The target is 2-phospho-L-lactate guanylyltransferase from Arhodomonas aquaeolei.

Target sequence: MSRHLLIFAKPPLRGRVKTRLARRIGDRAALAAYRGLLRDTVVRLAGAGGARLTVVGAGAPHPALRRLAERHGGDFRTQGPGDLGARMERALRRVLAGGGLPVIVGADCAGVTRAHVTGAFAALEAGAGVVLAPAEDGGYALVGASRPVPEAFVRMPWGDPRLMPRTRRRLAAAGVPLTELAPAWDVDDWRDLHRWRRERGRRPLGGRPRHGYP

Starting minibinder: DDELDEEIEDALTLLRAAWRLYRSSEDDDGMSASERREYFDAWVRWVYNSFDPDQAEQILAAFASS

Predicted complex (target, then binder):
């Protein structure tokens, strides 16, 4: 089965992203941070596990998300209507219906590595029905599925620390094999942004020293 | 290069935000003044490590003029 990595992203709009962080550092800085996290995630994870890349944008199509996906050899789609669970379930189901194997990662999940992505696909290929990387805040940063699993997504407490415990219980009750990867983290506040700066080392030299400089 | 120009402006914005937090003594968000200074210094080092020297100087010069 072909491997498909889906990066879920909000359009980079001032006042619409990283609102908790924005309360601390302002809307402009929060937007700047989100753009950096988004680019970092796409650049780092493009090609991970040999997967095809798709950036899946919330709301209306946004040119910045489309351009970012295309610059890194990926496709662009929108998440469509409904709550986060409906959007994720639909995206996973579309790839499965096409005969592919889907994994979703959030654009602000700076702690998700290429090893997480490769391990997620390997777990699904080894018989897992669902693979998750738990987030440190009680949610998860990565979810993949080898079959449709609506029970993991319906009526869930998105953004609540009970998300992972609830997900585990529903999958167990449904008899769906679950593999959990090492925990990952995402950027929500000022301390997380400091951690991202530390973990992110260096951006690739996107500005070739020479392009445009005499 | 519109993408590179945006990255330069974002770096400047983040550096300014780190400076404001270092200079602010009002909020206790679990960071000491020493940790806030280290955070600002780390962003300065990040600029030098992440951009070509002329771009890093551009960012820091713009920051210093504010």

Every effect described here comes from a computed assessment of a predicted structure, and nothing is measured.

## Candidate 1

E3Q/E6L/L14I/L21I changes the binder's first helix. E3 and E6 form salt bridges with target R71 and R35, L14 rests on target A32 and A33, and L21 lies against target R24 and W190. Predicted binding trails that of the starting design, which remains the current lead. The variant cannot be placed reliably on the target. Removing two acids that face arginines may be costly, but the four effects cannot be separated.

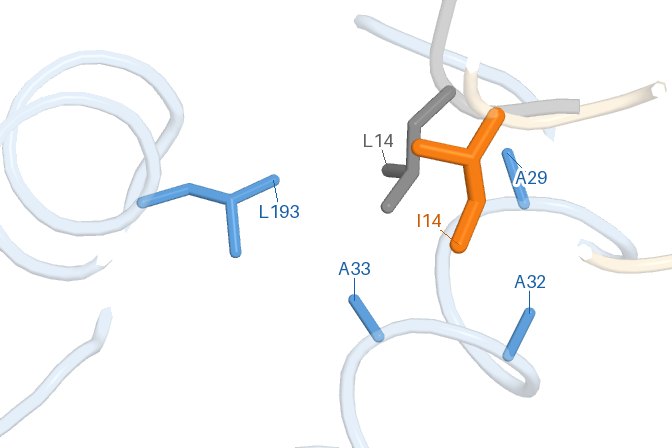
L14I near target A29, A32, A33 and L193, with the old side chain gray, the new one orange and target residues blue. In every panel, a dashed line is a polar contact in that particular model; the text follows the consensus of the predictions, so the two can differ.

## Candidate 2

L14A/L21F/F51M alters the same two leucines, plus F51, a loop residue touching target R203. These mutations are predicted to impair binding, and no dependable binding arrangement emerges. Alanine may be too short to cover the target's alanine patch, though either other change could be responsible.

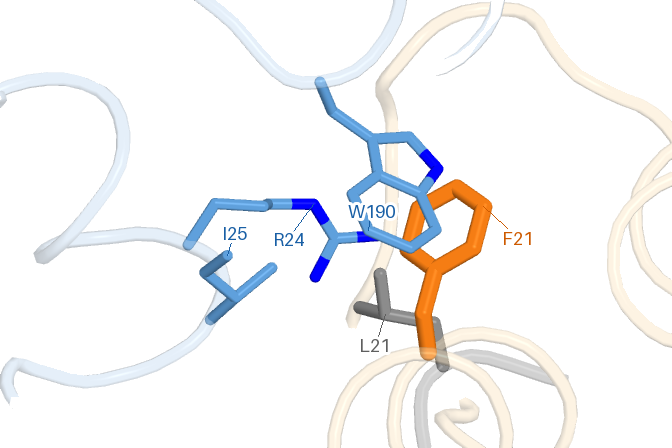
L21F near target R24, I25 and W190, with the variant laid onto the earlier pose.

## Candidate 3

In D10S/L21F/D54E, the binder's D10 touches target A32 and pairs with R35, L21 meets R24 and W190, and D54, in the third helix, has no stable contact. Modelling places the variant below the current lead. Its position on the target is uncertain, but serine cannot replace the charge that D10 offers R35, which plausibly contributes.

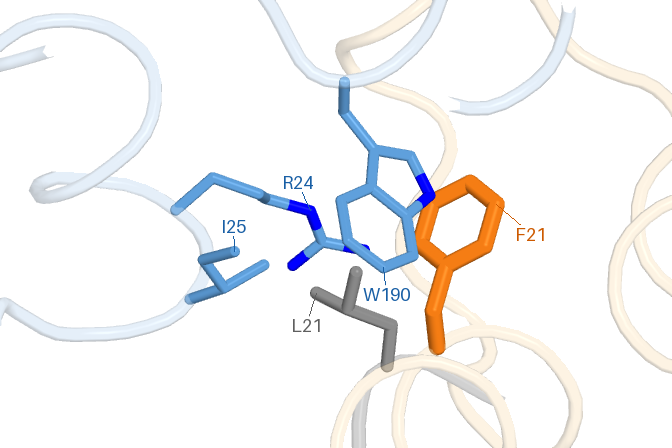
L21F beside target R24, I25 and W190.

## Candidate 4

L14F/L21F puts aromatic rings in place of the leucines that meet target A32/A33 and R24/W190. The model estimates that this diminishes binding, and it finds no convincing docked arrangement. Rings may be too bulky where the helix approaches the target. L21F has now appeared in three losing candidates, although never alone.

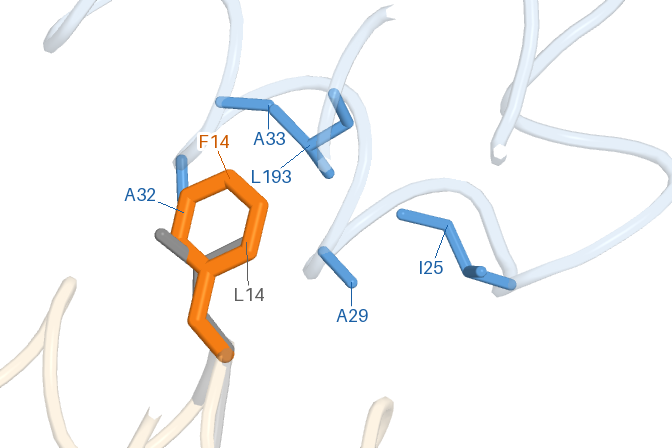
L14F near target I25, A29, A32, A33 and L193, with the variant superimposed on the earlier pose.

## Candidate 5

L14R/L21W/Q55Y replaces that leucine pair again, along with Q55, which has no lasting target contact in the third helix. Computed binding falls short of the current lead's. Without a trustworthy placement, I can only infer that arginine is a poor match for an alanine patch surrounded by positive charge, and that tryptophan may crowd position 21.

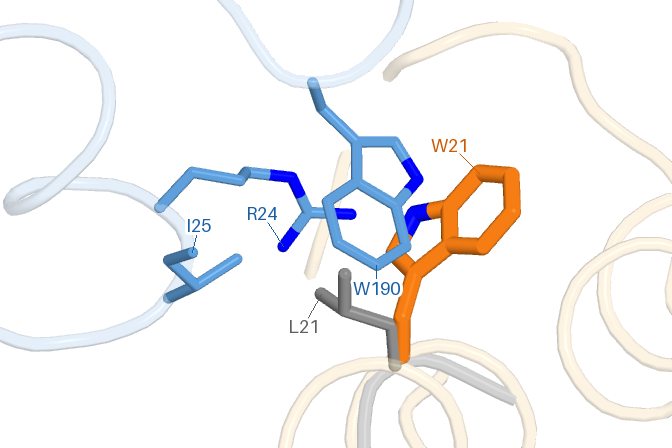
L21W near target R24, I25 and W190, with the variant laid onto the earlier pose.

## Candidate 6

D1T/S50D changes the binder's first residue, which has no regular partner, and S50, which grazes target G201 and R203 from the second helix. The pair is predicted to weaken binding, and the complex is again poorly defined. An acid near R203 looks reasonable chemically, and the sparse original contacts do not explain the loss.

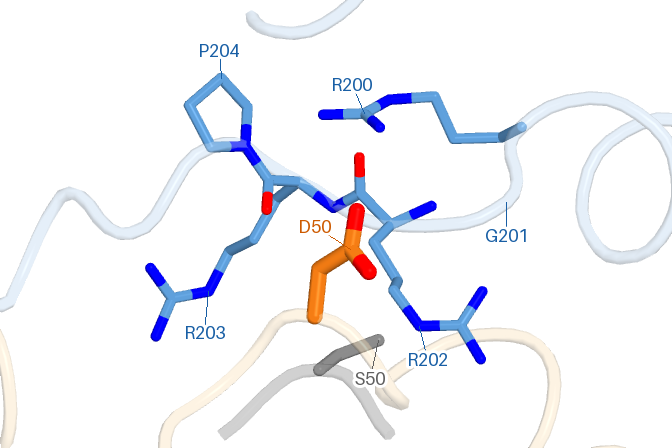
S50D near target residues R200 through P204, with the variant overlaid on the earlier pose.

## Candidate 7

E6L/D10Y/A42T replaces both acids paired with target R35, plus A42, which touches target R197 from the second helix. The prediction ranks it below the current lead, still the starting design. No reliable geometry is available, but leaving R35 without either charge partner is a likely liability.

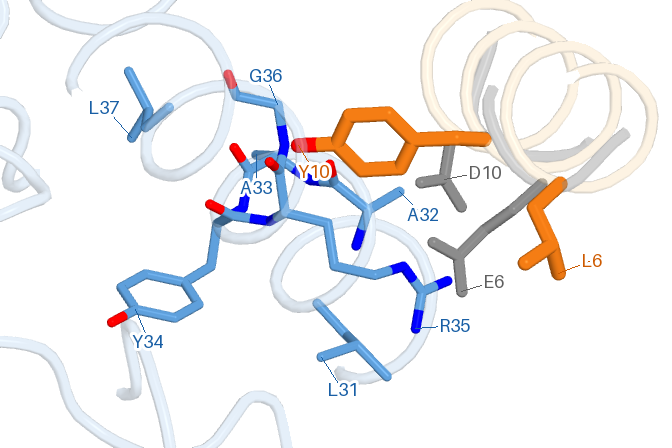
D10Y and E6L near target residues L31 through L37, with the variant laid onto the earlier pose.

## Candidate 8

E26D/R36F/Y39H changes one loop residue and two in the second helix. E26 has no stable contact, R36 sits close to the like-charged target R24, and Y39 lies against target W190 and H194. The model estimates a large boost in binding, making this the current lead.

The binder shifts on the target. F36 now packs against W190, while H39 hydrogen bonds to H194 and touches R198; D26 still has no partner. Trading charge repulsion for an aromatic contact probably helps, but the new hydrogen bond could matter too.

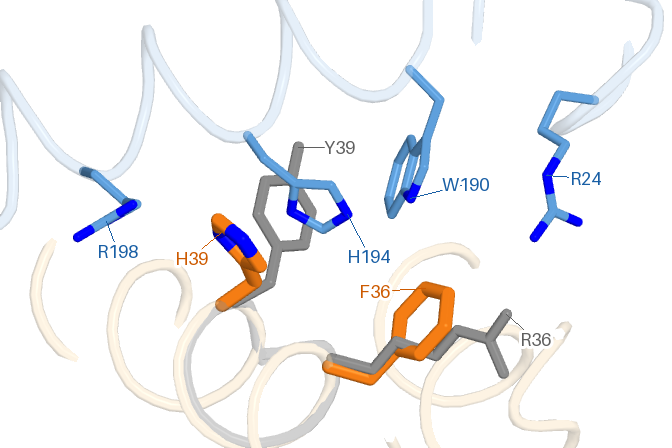
Y39H and R36F near target R24, W190, H194 and R198, with the old binder laid onto the new pose.

## Candidate 9

E6Q/S50N changes E6, now salt-bridged to target R35 and R39, and S50, now without a consistent contact. Predicted binding surpasses that of the current lead, so both mutations carry forward.

Q6 still lies against R35, and N50 brushes target R202. The binder moves again, bringing its H39 onto target W190 while D10 loses a salt bridge to R39. The new seating may outweigh the lost charge pairs. Position 6 apparently need not be acidic here.

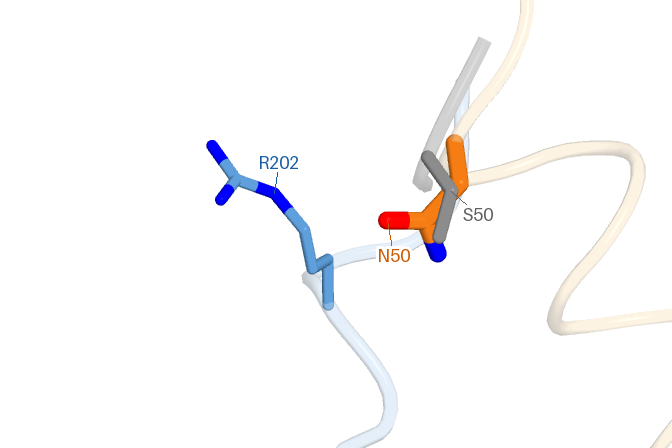
S50N beside target R202.

## Candidate 10

E38L/E57T removes two binder acids: E38, in the second helix, only skims target H194, and E57, in the third, has no persistent contact. These mutations are predicted to impair binding. Neither replacement engages the target, and the binder's H39 loses its contact with W190. That loss, or reduced attraction to an arginine-rich surface, could account for the drop.

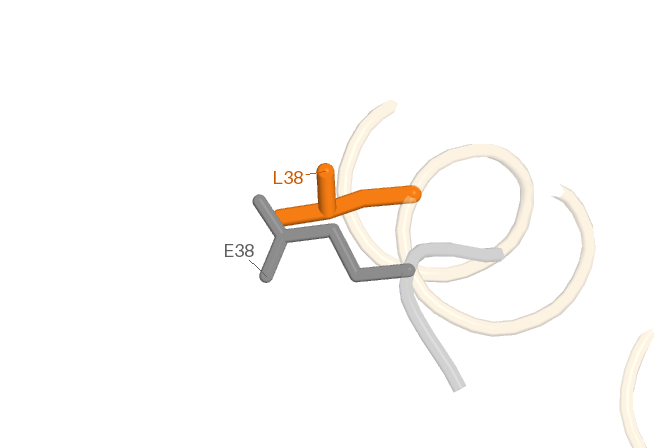
E38L, with no target residue close enough to be drawn.

## Candidate 11

E3D/M31E shortens the acid paired with target R71 and replaces a loop methionine that rests on target W190. Modelling places the variant above the current lead, and it takes over.

D3 pairs with both R67 and R71. E31 stays against W190, hydrogen bonds to it, and forms salt bridges with target R24 and R191. The binder's E35 and A42 gain contacts with W190 and R197, respectively, while L21 leaves W190. Both new acids sit between arginines, so either could drive the gain.

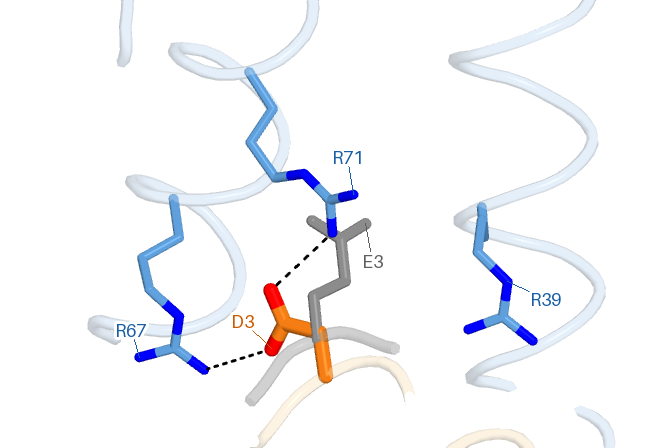
E3D near target R39, R67 and R71.

## Candidate 12

E31M/W46D/Y48R changes E31, with its links to target R24, W190 and R191, and two second-helix aromatics. W46 covers target R197 and G201, while Y48 lightly contacts target H211 and Y213. The model estimates diminished binding, so the current lead stands.

M31 touches only R191, D46 forms a salt bridge with R197, and R48 finds no partner. The binder's E35 also loses W190 and R191. The pairing at 46, and a regained one between binder D29 and target R24, seem insufficient to offset these losses.

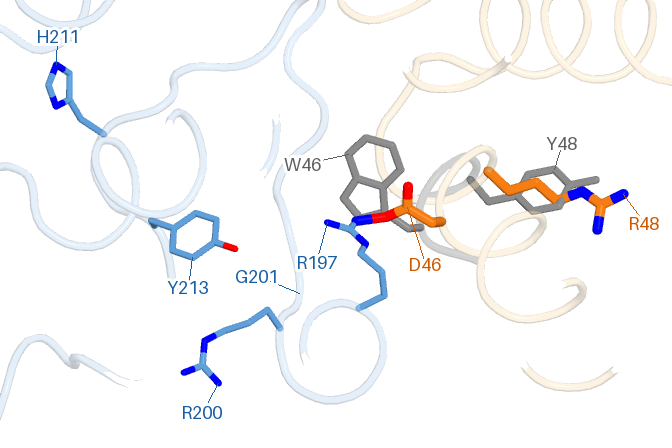
W46D and Y48R near target R197, R200, G201, H211 and Y213.

## Candidate 13

In L21I/E31Y/A42L/W43T, L21 starts against target R24 and I25, and E31 against R24, W190 and R191. On the second helix, A42 touches target R197, and W43 meets L193, W196 and R197. Computed binding exceeds that of the current lead, and all four mutations are kept.

Y31 packs against the same three residues, L42 reaches R197 and R198, I21 keeps I25, and T43 retains only a glancing contact with R197. Binder D29 pairs with R24, and E38 hydrogen bonds to H194. Arginines offer flat faces and hydrocarbon stems as well as charge, which may explain why tyrosine and leucine fit. L21I also appeared in losing candidate 1, so its own contribution is unclear.

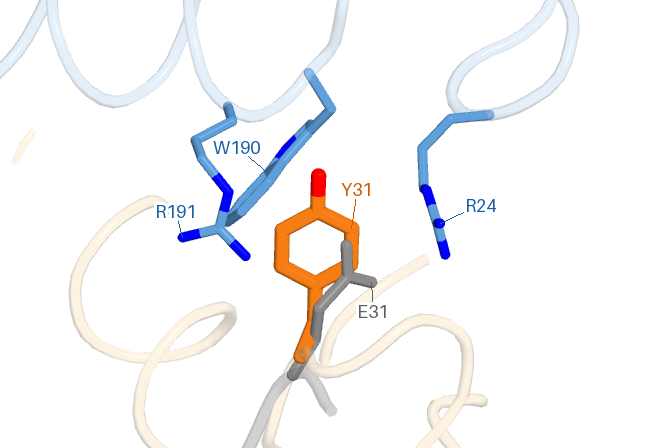
E31Y beside target R24, W190 and R191.

## Candidate 14

T13I/Q55E changes T13, which meets target R28, A29 and A32 from the first helix, and Q55, which has no stable contact. The pair has essentially no predicted effect on binding and is not kept. I13 retains R28 and A29 but loses A32. Binder E55 and D52 pair with target R210, and E9 with R28. These extra salt bridges may be too exposed to water to add much.

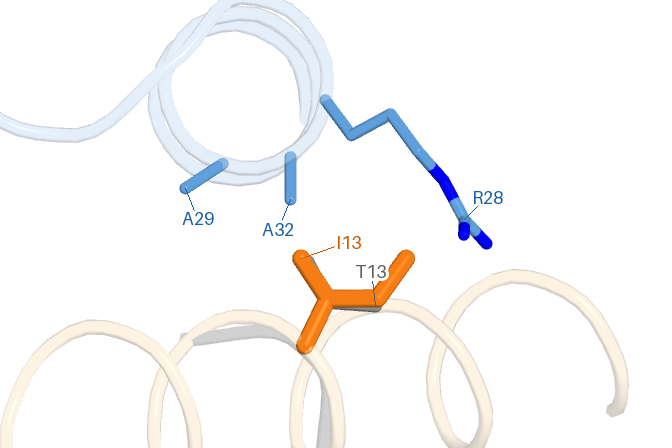
T13I near target R28, A29 and A32.

## Candidate 15

Y31M/W46D removes the rings lying on target R24/W190/R191 and on R197. The prediction puts it far below the current lead.

The binder shifts, M31 keeps only W190, and D46 pairs with R197 and touches target L205. Binder F36 and H39 both lose W190, and H39 also loses L193, suggesting that the packing around W190 has come apart. As in candidate 12, M31 and D46 arrive together, so neither can be blamed alone.

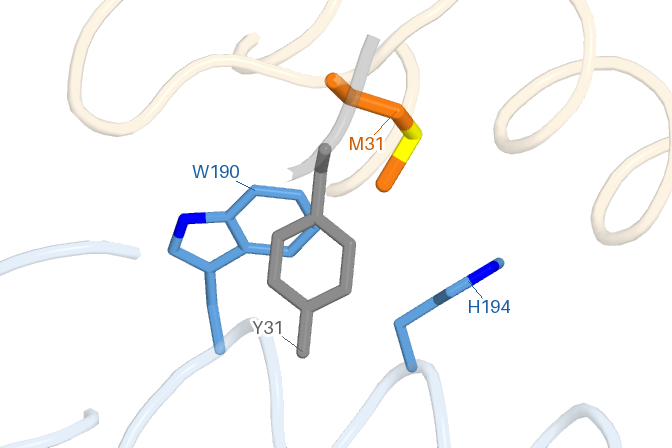
Y31M near target W190 and H194, with the old binder laid onto the new pose.

## Candidate 16

Y31G/E35Y strips the side chain lying on target R24, W190 and R191, and replaces the second-helix acid paired with R191. The model estimates that this reduces binding. G31 makes no lasting contact, Y35 meets target W190 and H194, and binder D29 loses its salt bridge to R24. A ring at 35 apparently cannot make up for leaving both arginines with fewer partners.

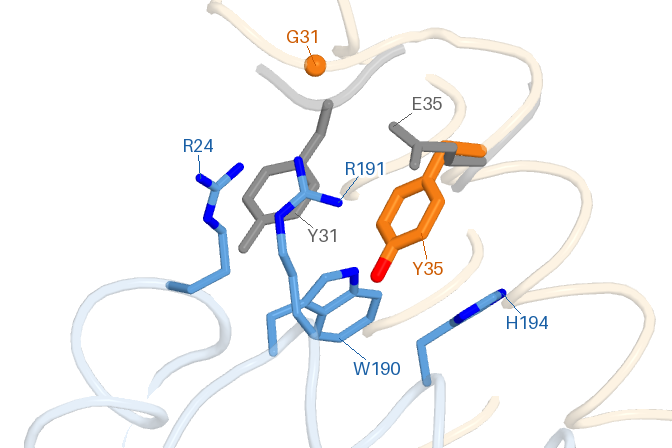
E35Y and Y31G near target R24, W190, R191 and H194.

## The final design

Candidate 13 is the best overall, with a confidently modelled interface and far better predicted binding than the start. It carries E3D/E6Q/L21I/E26D/M31Y/R36F/Y39H/A42L/W43T/S50N.

Final sequence: DDDLDQEIEDALTLLRAAWRIYRSSDDDDGYSASEFREHFDLTVRWVYNNFDPDQAEQILAAFASS

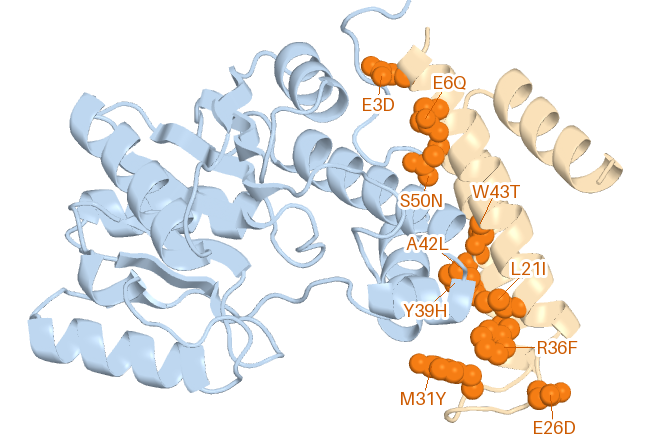
The whole final complex, with the target pale blue, the binder pale orange and side chains that differ from the start as orange spheres.

The predictions favor a binder that combines well-placed acids with packing around target W190. Acids at binder positions 3, 7, 10, 29 and 35 meet target R67/R71, R39, R35, R24 and R191, respectively, while position 6 accepts neutral glutamine. L14 covers the target's A29/A32/A33 patch beside T13, and an aliphatic residue at 21 meets I25.

Around W190, the favored set is tyrosine at binder position 31 (glutamate also serves), phenylalanine at 36 and histidine at 39, which also hydrogen bonds to target H194. L42 and W46 cover target R197.

The predictions discourage positive charge at 36, bulky rings at 14 and 21, removing both acids beside target R35, glycine at 31, and methionine at 31 combined with aspartate at 46. Extra peripheral salt bridges bring no clear predicted benefit. Since every candidate changes several residues, these preferences are inferences from combinations.